Interviewer: What chemical problem does this site on a bacterial rhodanese-related sulfurtransferase pose?

Designer: It sets exposed hydrophobic side chains beside charged loops, so a binder has to cover a greasy patch while accommodating polar groups at its rim. The structures and binding changes discussed here are all computed, with none measured.

Interviewer: The target sequence is: MSLRELDPKTALEAVQSKQAILIDVREPREYASERIHGALLFPLSTFDPAALPVDKTREVIFHCGSGKRSADAVARCEAAGIPITTHVRGGLMSWKQAGLATIAIDPATGAIFDPQAV

The starting minibinder, of 87 residues, is: MTRLFEVEATLADGRVDQPVIVQAIVRADGGVHPVTVFLPPGAPSKVRMELEVDIDSDDDAPSTVTVLFHLMDGRTVRRTARATLVD

Co-folded model of the target and the binder:
């Protein structure tokens, strides 16, 4: 397995330049509580690499909370012959440690806020 | 050019009793653009979304989009919805 790890700022630059899309492989409750803006939710629990709703015009970068589940997503893509090898080193934890923005959703109201700006 | 599209998708009859994450996945020139809407408890299970899509011409406009309803029990429901250009 040829896992490629990106630091969070490199991953953000790739997304901002429209060279990549982030795919969050965490569970829906995790995504709702806090997420990276613009990341597509595609949970590992129901992960089918052939069903990924992306094409080859953009690089896919997986992420999760700590990097463990996203590395598993890469391994599942390799087993399926799908050439997606990149994830965010340290997941959302490292993203926040680097000072990068997230958004959260109040589950009772649907209100969106940036927990780091509070 | 950036154009505005309307998408309507329905999870079920009535209202949701638990939160639902709704994502519309739009494919156009310039890549994949997921848009996320959150349905709180008690909201109608029919969602109407407005999406901004970059296209080179109206001939490149998407006619359908994929809508994913992510439920808090782990289920994901997929719908195909029509995208309608809003002028």
């Amino acid at each position: 397995m040829s896992l490629r790890e990106l630091d969070p700022k490199t991953a953000l630059e790739a997304v901002q330049s429209k060279q990549a899309i982030l795919i969050d492989v965490r569970e829906p409750r995790e995504y709702a509580s806090e997420r990276i803006h613009g990341a597509l939710l595609f949970p590992l629990s129901t992960f089918d690499p052939a069903a990924l709703p992306v094409d080859k015009t953009r690089e896919v970068i997986f992420h999760c909370g700590s990097g463990k589940r996203s590395a598993d997503a890469v391994a599942r893509c390799e087993a399926a012959g799908i050439p997606i090898t990149t994830h965010v080193r340290g997941g959302l934890m490292s993203w926040k440690q680097a000072g990068l923005a997230t958004i959260a959703i109040d589950p009772a109201t649907g209100a969106i806020f940036d927990p780091q700006a509070v | 050019m950036t154009r505005l599209f309307e998408v309507e998708a329905t999870l079920a009859d009535g209202r949701v009793d638990q939160p639902v994450i709704v994502q519309a996945i739009v494919r156009a020139d310039g890549g994949v653009h997921p848009v996320t809407v959150f349905l709180p408890p008690g909201a109608p299970s029919k969602v109407r979304m407005e999406l901004e899509v970059d296209i080179d011409s109206d001939d490149d406009a998407p006619s359908t989009v994929t809508v994913l309803f992510h439920l808090m029990d782990g289920r994901t429901v997929r719908r195909t919805a029509r995208a309608t250009l809003v002028d």

How do they meet?

Designer: Mainly through the binder's sheet. On strand 2, I21 rests against target P28, Y31 and A32, Q23 hydrogen-bonds to target Y31 and the L41 backbone, and I25 touches target L40 and P53. Strands 3 and 5 and the loop residue M72 extend the interface.

Interviewer: What does G31R do on binder strand 3?

Designer: Computed binding goes up. Glycine only grazes target T57 and R58, whereas arginine lies against T57. Binder G30 also gains a backbone hydrogen bond with target K56, and binder I25 shifts onto target F42, so the benefit may involve resettling the interface. This becomes the current lead.

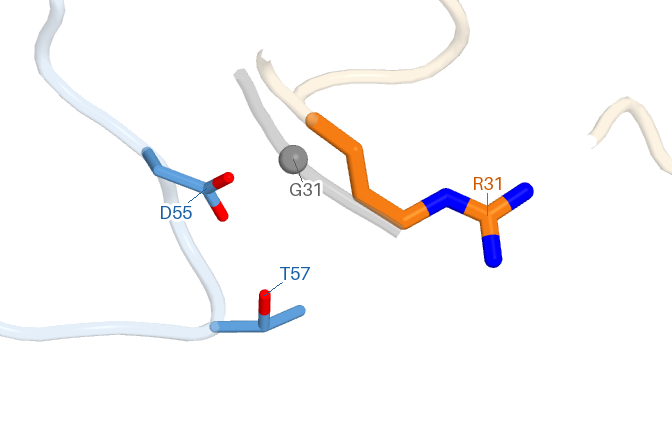
G31R near target D55 and T57, with the old binder laid onto the new pose, the old side chain gray, the new orange and target residues blue. Throughout, dashed lines are the polar contacts of just the one model drawn; the discussion ignores those that don't recur across predictions.

Interviewer: And H33F, on the same strand?

Designer: The calculation favors it, and it joins the current lead. Neither side chain touches the target steadily. Binder R31 gains contact with target D55, but no direct interaction explains the result.

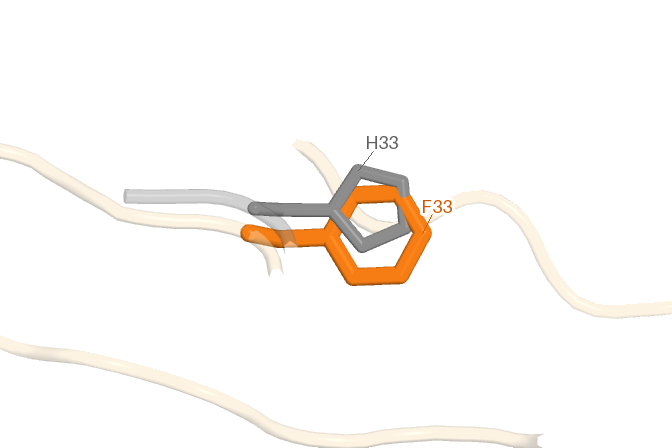
H33F, with no target residue close enough to draw.

Interviewer: What about P34W next door?

Designer: The modelled interaction gets much weaker. Proline sits against target L40, while the tryptophan variant has no reliable placement. The large indole may simply not fit.

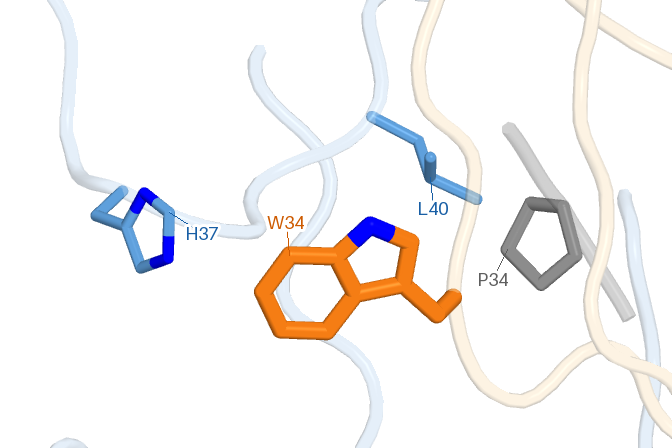
P34W laid onto the earlier pose, near target H37 and L40.

Interviewer: How does R27L+L71F fare, on strands 2 and 5?

Designer: Computed binding drops sharply. R27 hydrogen-bonds to the backbone of target A51 and L52, which a leucine side chain cannot do. Position 71 only brushes target P28 either way. The lost bonds are a plausible cause, though the substitutions aren't separated.

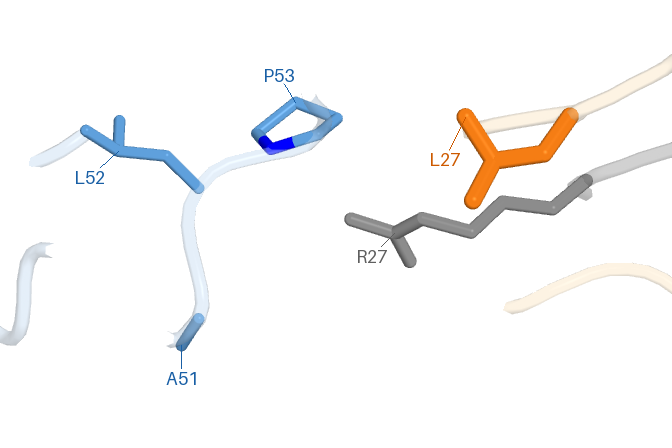
R27L beside target A51, L52 and P53.

Interviewer: What happens with I21R on binder strand 2?

Designer: It is strongly disfavored. Isoleucine nestles against target P28, Y31 and A32, and with arginine no dependable pose emerges. A long, charged side chain probably suits this nonpolar patch poorly.

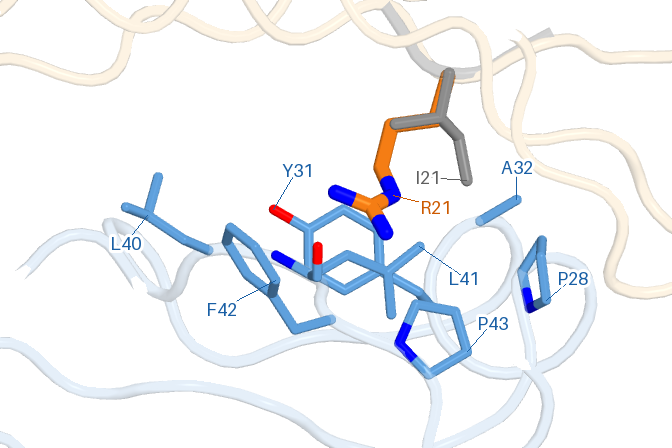
I21R laid onto the earlier pose, near target P28, Y31, A32 and L41.

Interviewer: And R78E on strand 6?

Designer: Computed binding goes down. Arginine skims target A51, and glutamate has no steady partner. Binder F38 also slips off target Y31 and R35, but the local contacts explain little.

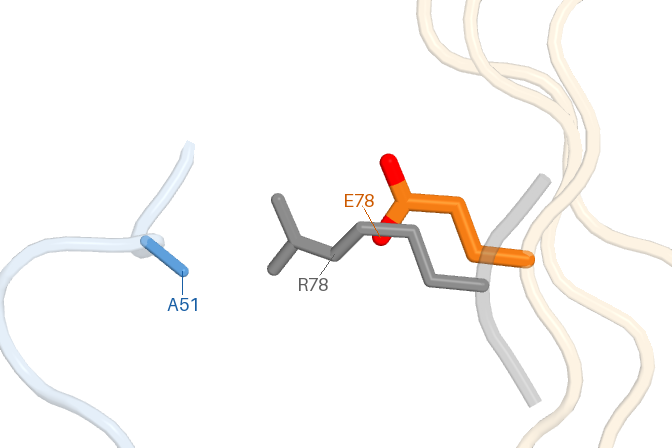
R78E near target A51.

Interviewer: What of V16L+I21L, in a binder loop and strand 2?

Designer: The modelled interaction weakens. Position 16 makes no lasting contact either way, while L21 keeps target Y31 but loses P28 and A32. That suggests side-chain shape matters, although V16L could contribute.

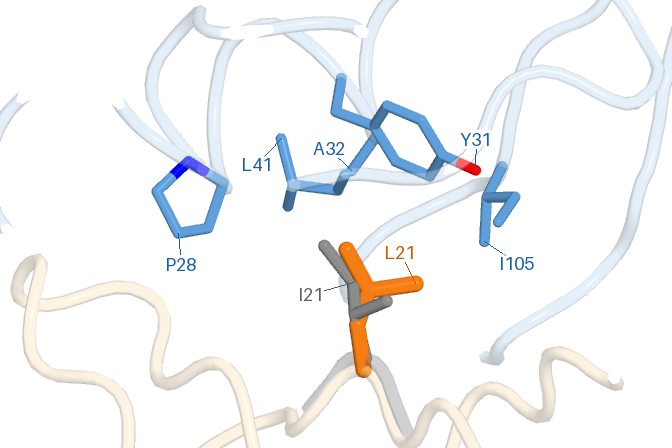
I21L with target P28, Y31, A32, L41 and I105.

Interviewer: And binder I21V alone?

Designer: Computed binding falls steeply. Valine touches target Y31 and L41 but misses P28 and A32, and binder I25 and L68 both leave target F42. Isoleucine's branching without its extra carbon appears insufficient.

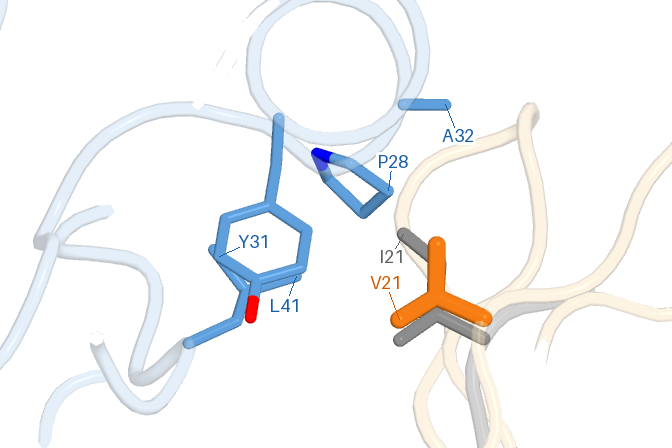
I21V with target P28, Y31, A32 and L41.

Interviewer: How about F38W on strand 3?

Designer: The calculation disfavors it. Phenylalanine contacts target Y31, A32, R35 and I105. Tryptophan keeps A32 and I105 and reaches P107, but gives up Y31 and R35, perhaps because the bigger ring must sit differently.

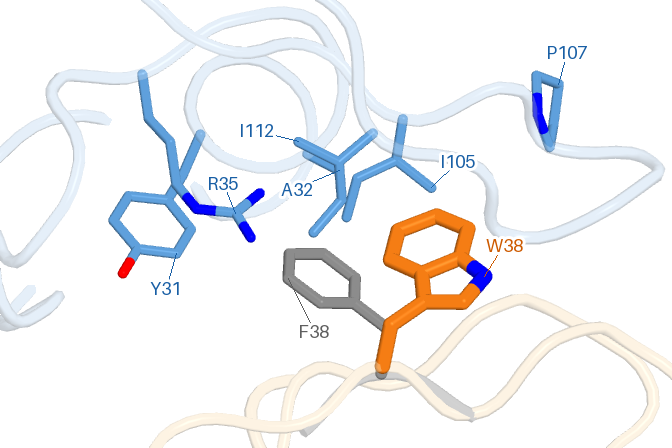
F38W among target Y31, A32, R35, I105 and P107.

Interviewer: What does P34V do?

Designer: It lowers computed binding. Valine still meets target L40, but binder I25 and L68 lose target F42. Taken with the tryptophan variant, this suggests that compact, rigid proline helps position the sheet.

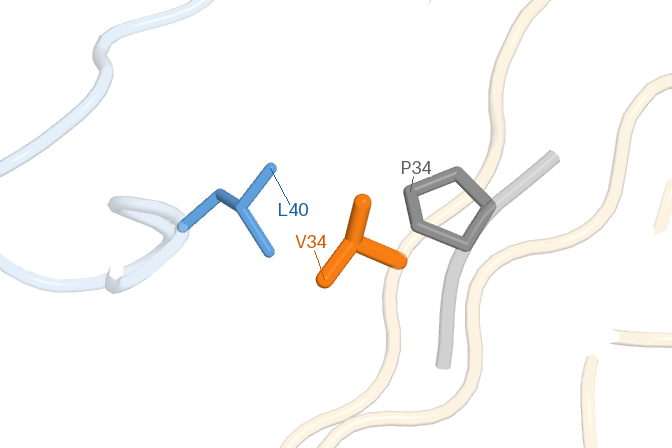
P34V beside target L40.

Interviewer: And F38Y?

Designer: The modelled interaction gets weaker. Tyrosine lies against target I105 and G110, abandoning Y31, A32 and R35, and packing on target P28 and F42 is reduced elsewhere. Accommodating the added hydroxyl may displace the ring.

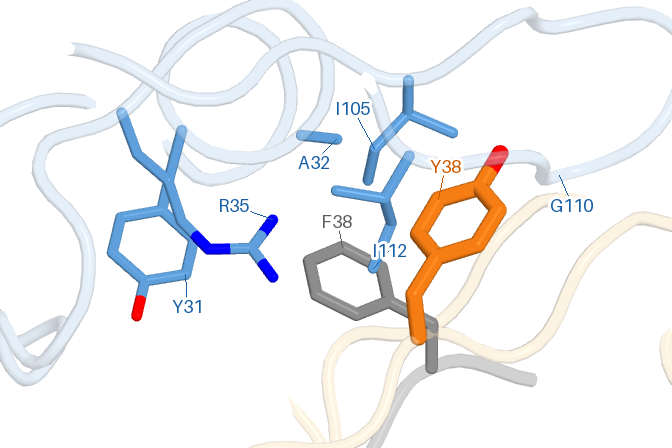
F38Y among target Y31, A32, R35, I105 and G110.

Interviewer: What comes of I25Q on strand 2?

Designer: A large fall in computed binding. Isoleucine covers target F42 and P53, whereas glutamine hardly reaches P53. A polar amide is probably a poor partner for these nonpolar rings.

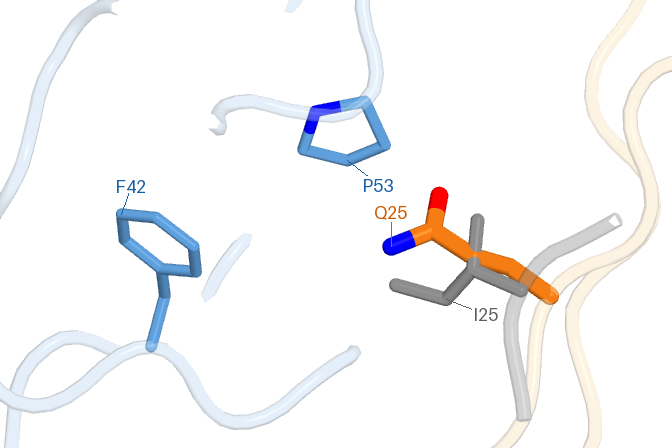
I25Q beside target F42 and P53.

Interviewer: And I21M+M72H, in binder strand 2 and a loop?

Designer: The pair is heavily disfavored. The original residues share target P28 and A32, with I21 also on target Y31 and M72 on target R29. The variant cannot be placed with confidence. Both changes may disturb packing on this helix, and neither can be blamed alone.

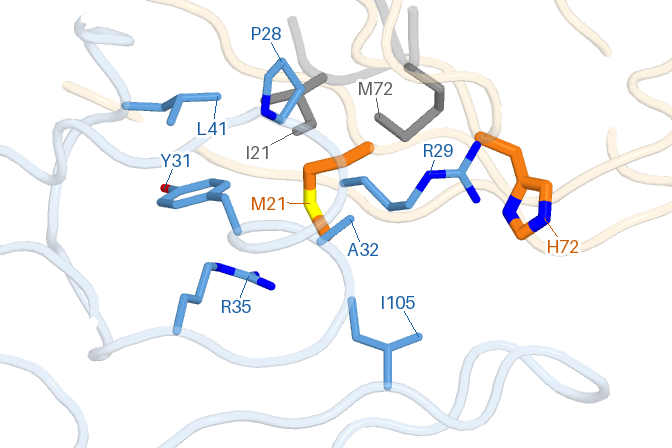
I21M+M72H near target P28, R29, Y31 and A32.

Interviewer: What about F38D+E50R, on strands 3 and 4?

Designer: Computed binding rises, and both enter the current lead. Aspartate gives up the ring's contacts with target Y31 and A32, keeps I105, and forms a salt bridge with target R35. Position 50 has no steady contact before or after. Charge pairing is an attractive explanation, but no variant isolates it.

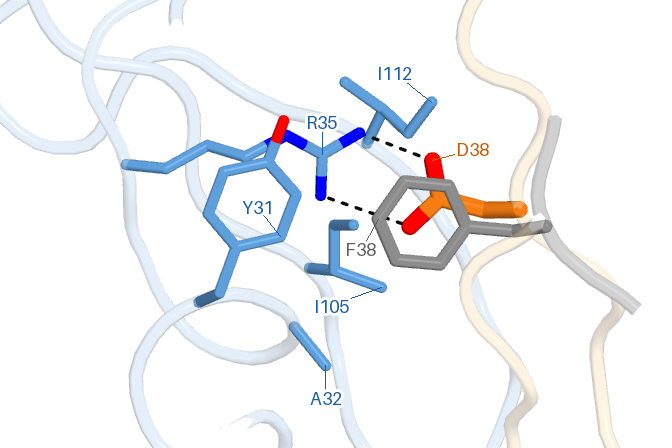
F38D among target Y31, A32, R35 and I105.

Interviewer: How does V37L+P41A do, in strand 3 and the following loop?

Designer: Computed binding is essentially unchanged, so neither is kept. Position 37 has no stable target contact in either form, and alanine loses only proline's glancing touch on target P107.

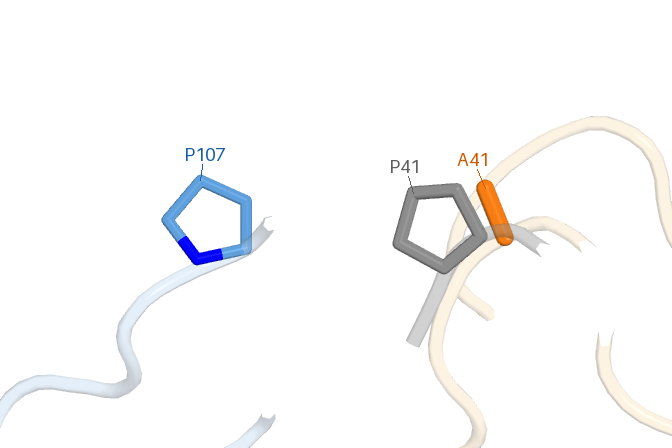
P41A near target P107.

Interviewer: And R82K on strand 6?

Designer: The calculation is indifferent, and the current lead stands. Both side chains are positive, and neither engages the target steadily.

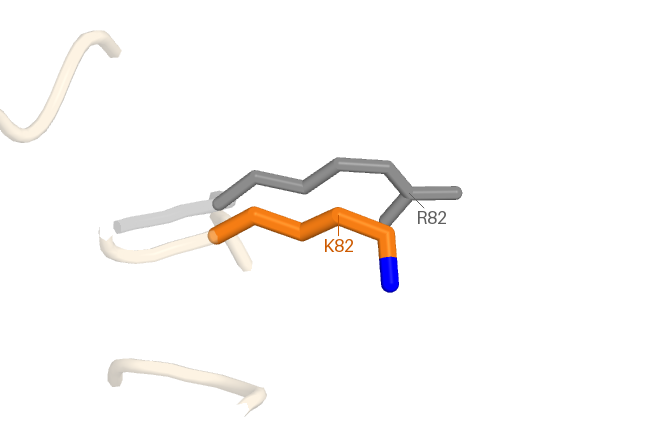
R82K, with no target residue near enough to show.

Interviewer: What does the loop substitution M72Q do?

Designer: It weakens the modelled interaction. Methionine spans target P28, R29 and A32, and its backbone hydrogen-bonds to R29. Glutamine retains only packing against R29. Though similar in length, it is probably too polar to cover that surface as well.

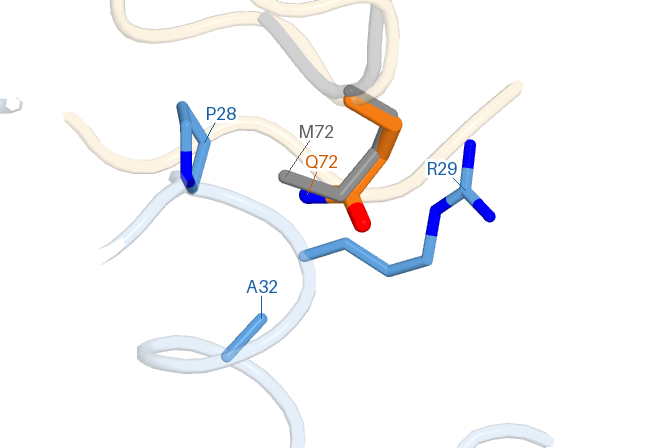
M72Q beside target P28, R29 and A32.

Interviewer: And G30Y, in the loop between strands 2 and 3?

Designer: Computed binding goes far down. Tyrosine keeps glycine's backbone hydrogen bond with target K56 and adds packing on K56 and T57. However, binder D29 loses its salt bridge and hydrogen bond to K56, and binder I25 leaves target F42. Glycine may permit a turn shape that supports those contacts.

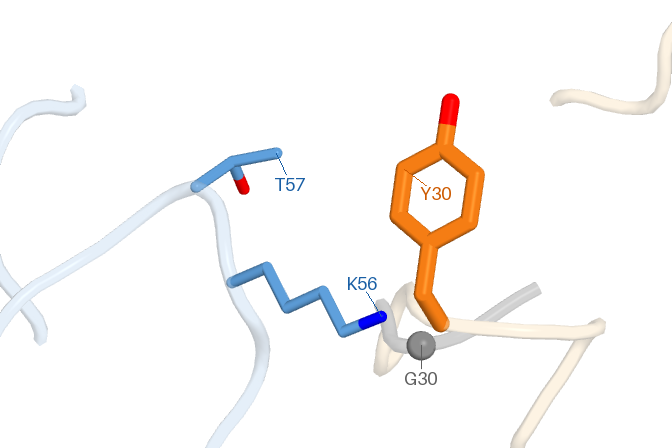
G30Y beside target K56 and T57.

Interviewer: What about T76Q on strand 6?

Designer: The modelled interaction holds about level, so it isn't carried forward. Threonine scarcely meets target T46, while glutamine rests against it and forms a hydrogen bond. Binder L68 loses target F42, which may offset the gain.

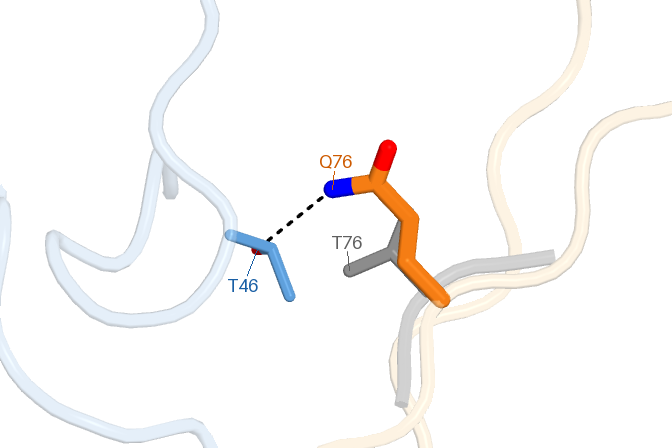
T76Q beside target T46.

Interviewer: Which design comes out best overall?

Designer: The one carrying G31R+H33F+F38D+E50R, with much stronger predicted binding than the start and a confidently modelled interface. Its sequence is: MTRLFEVEATLADGRVDQPVIVQAIVRADGRVFPVTVDLPPGAPSKVRMRLEVDIDSDDDAPSTVTVLFHLMDGRTVRRTARATLVD

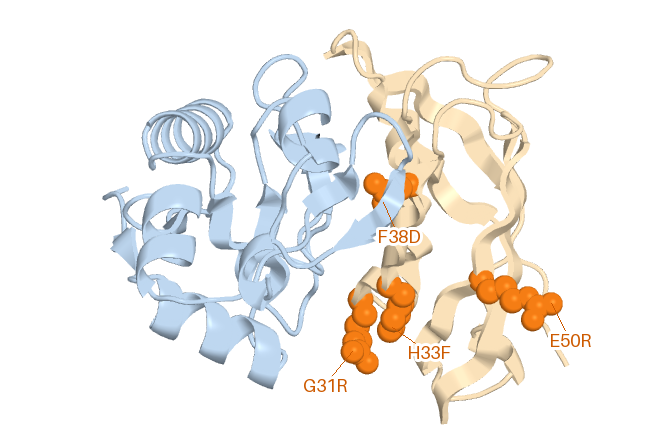
The final complex, with the target pale blue, the binder pale orange and the side chains of G31R+H33F+F38D+E50R as orange spheres.

Interviewer: So what does this target want from a binder?

Designer: The predictions favor a closely fitted nonpolar center: binder I21 on target Y31 and A32, I25 on target F42, P34 on target L40, and M72 across target P28, R29 and A32. Binder Q23 and H70 bond to the target's L41 backbone and binder L68 covers target F42, though no variant tests those three.

At the rim, they favor polar partners: R27 bonding to the target's L52 backbone, D29 and a glycine at 30 meeting target K56, and R31 along target D55 to T57. Aspartate at 38, facing target R35, is favored in company with binder R50, and F33 is favored without steady contact.

They argue against charge or altered shape at binder position 21, glutamine at 25 or 72, bulk at 30 or 34, and larger aromatics at 38. An added contact need not raise computed binding when existing ones are lost along the way.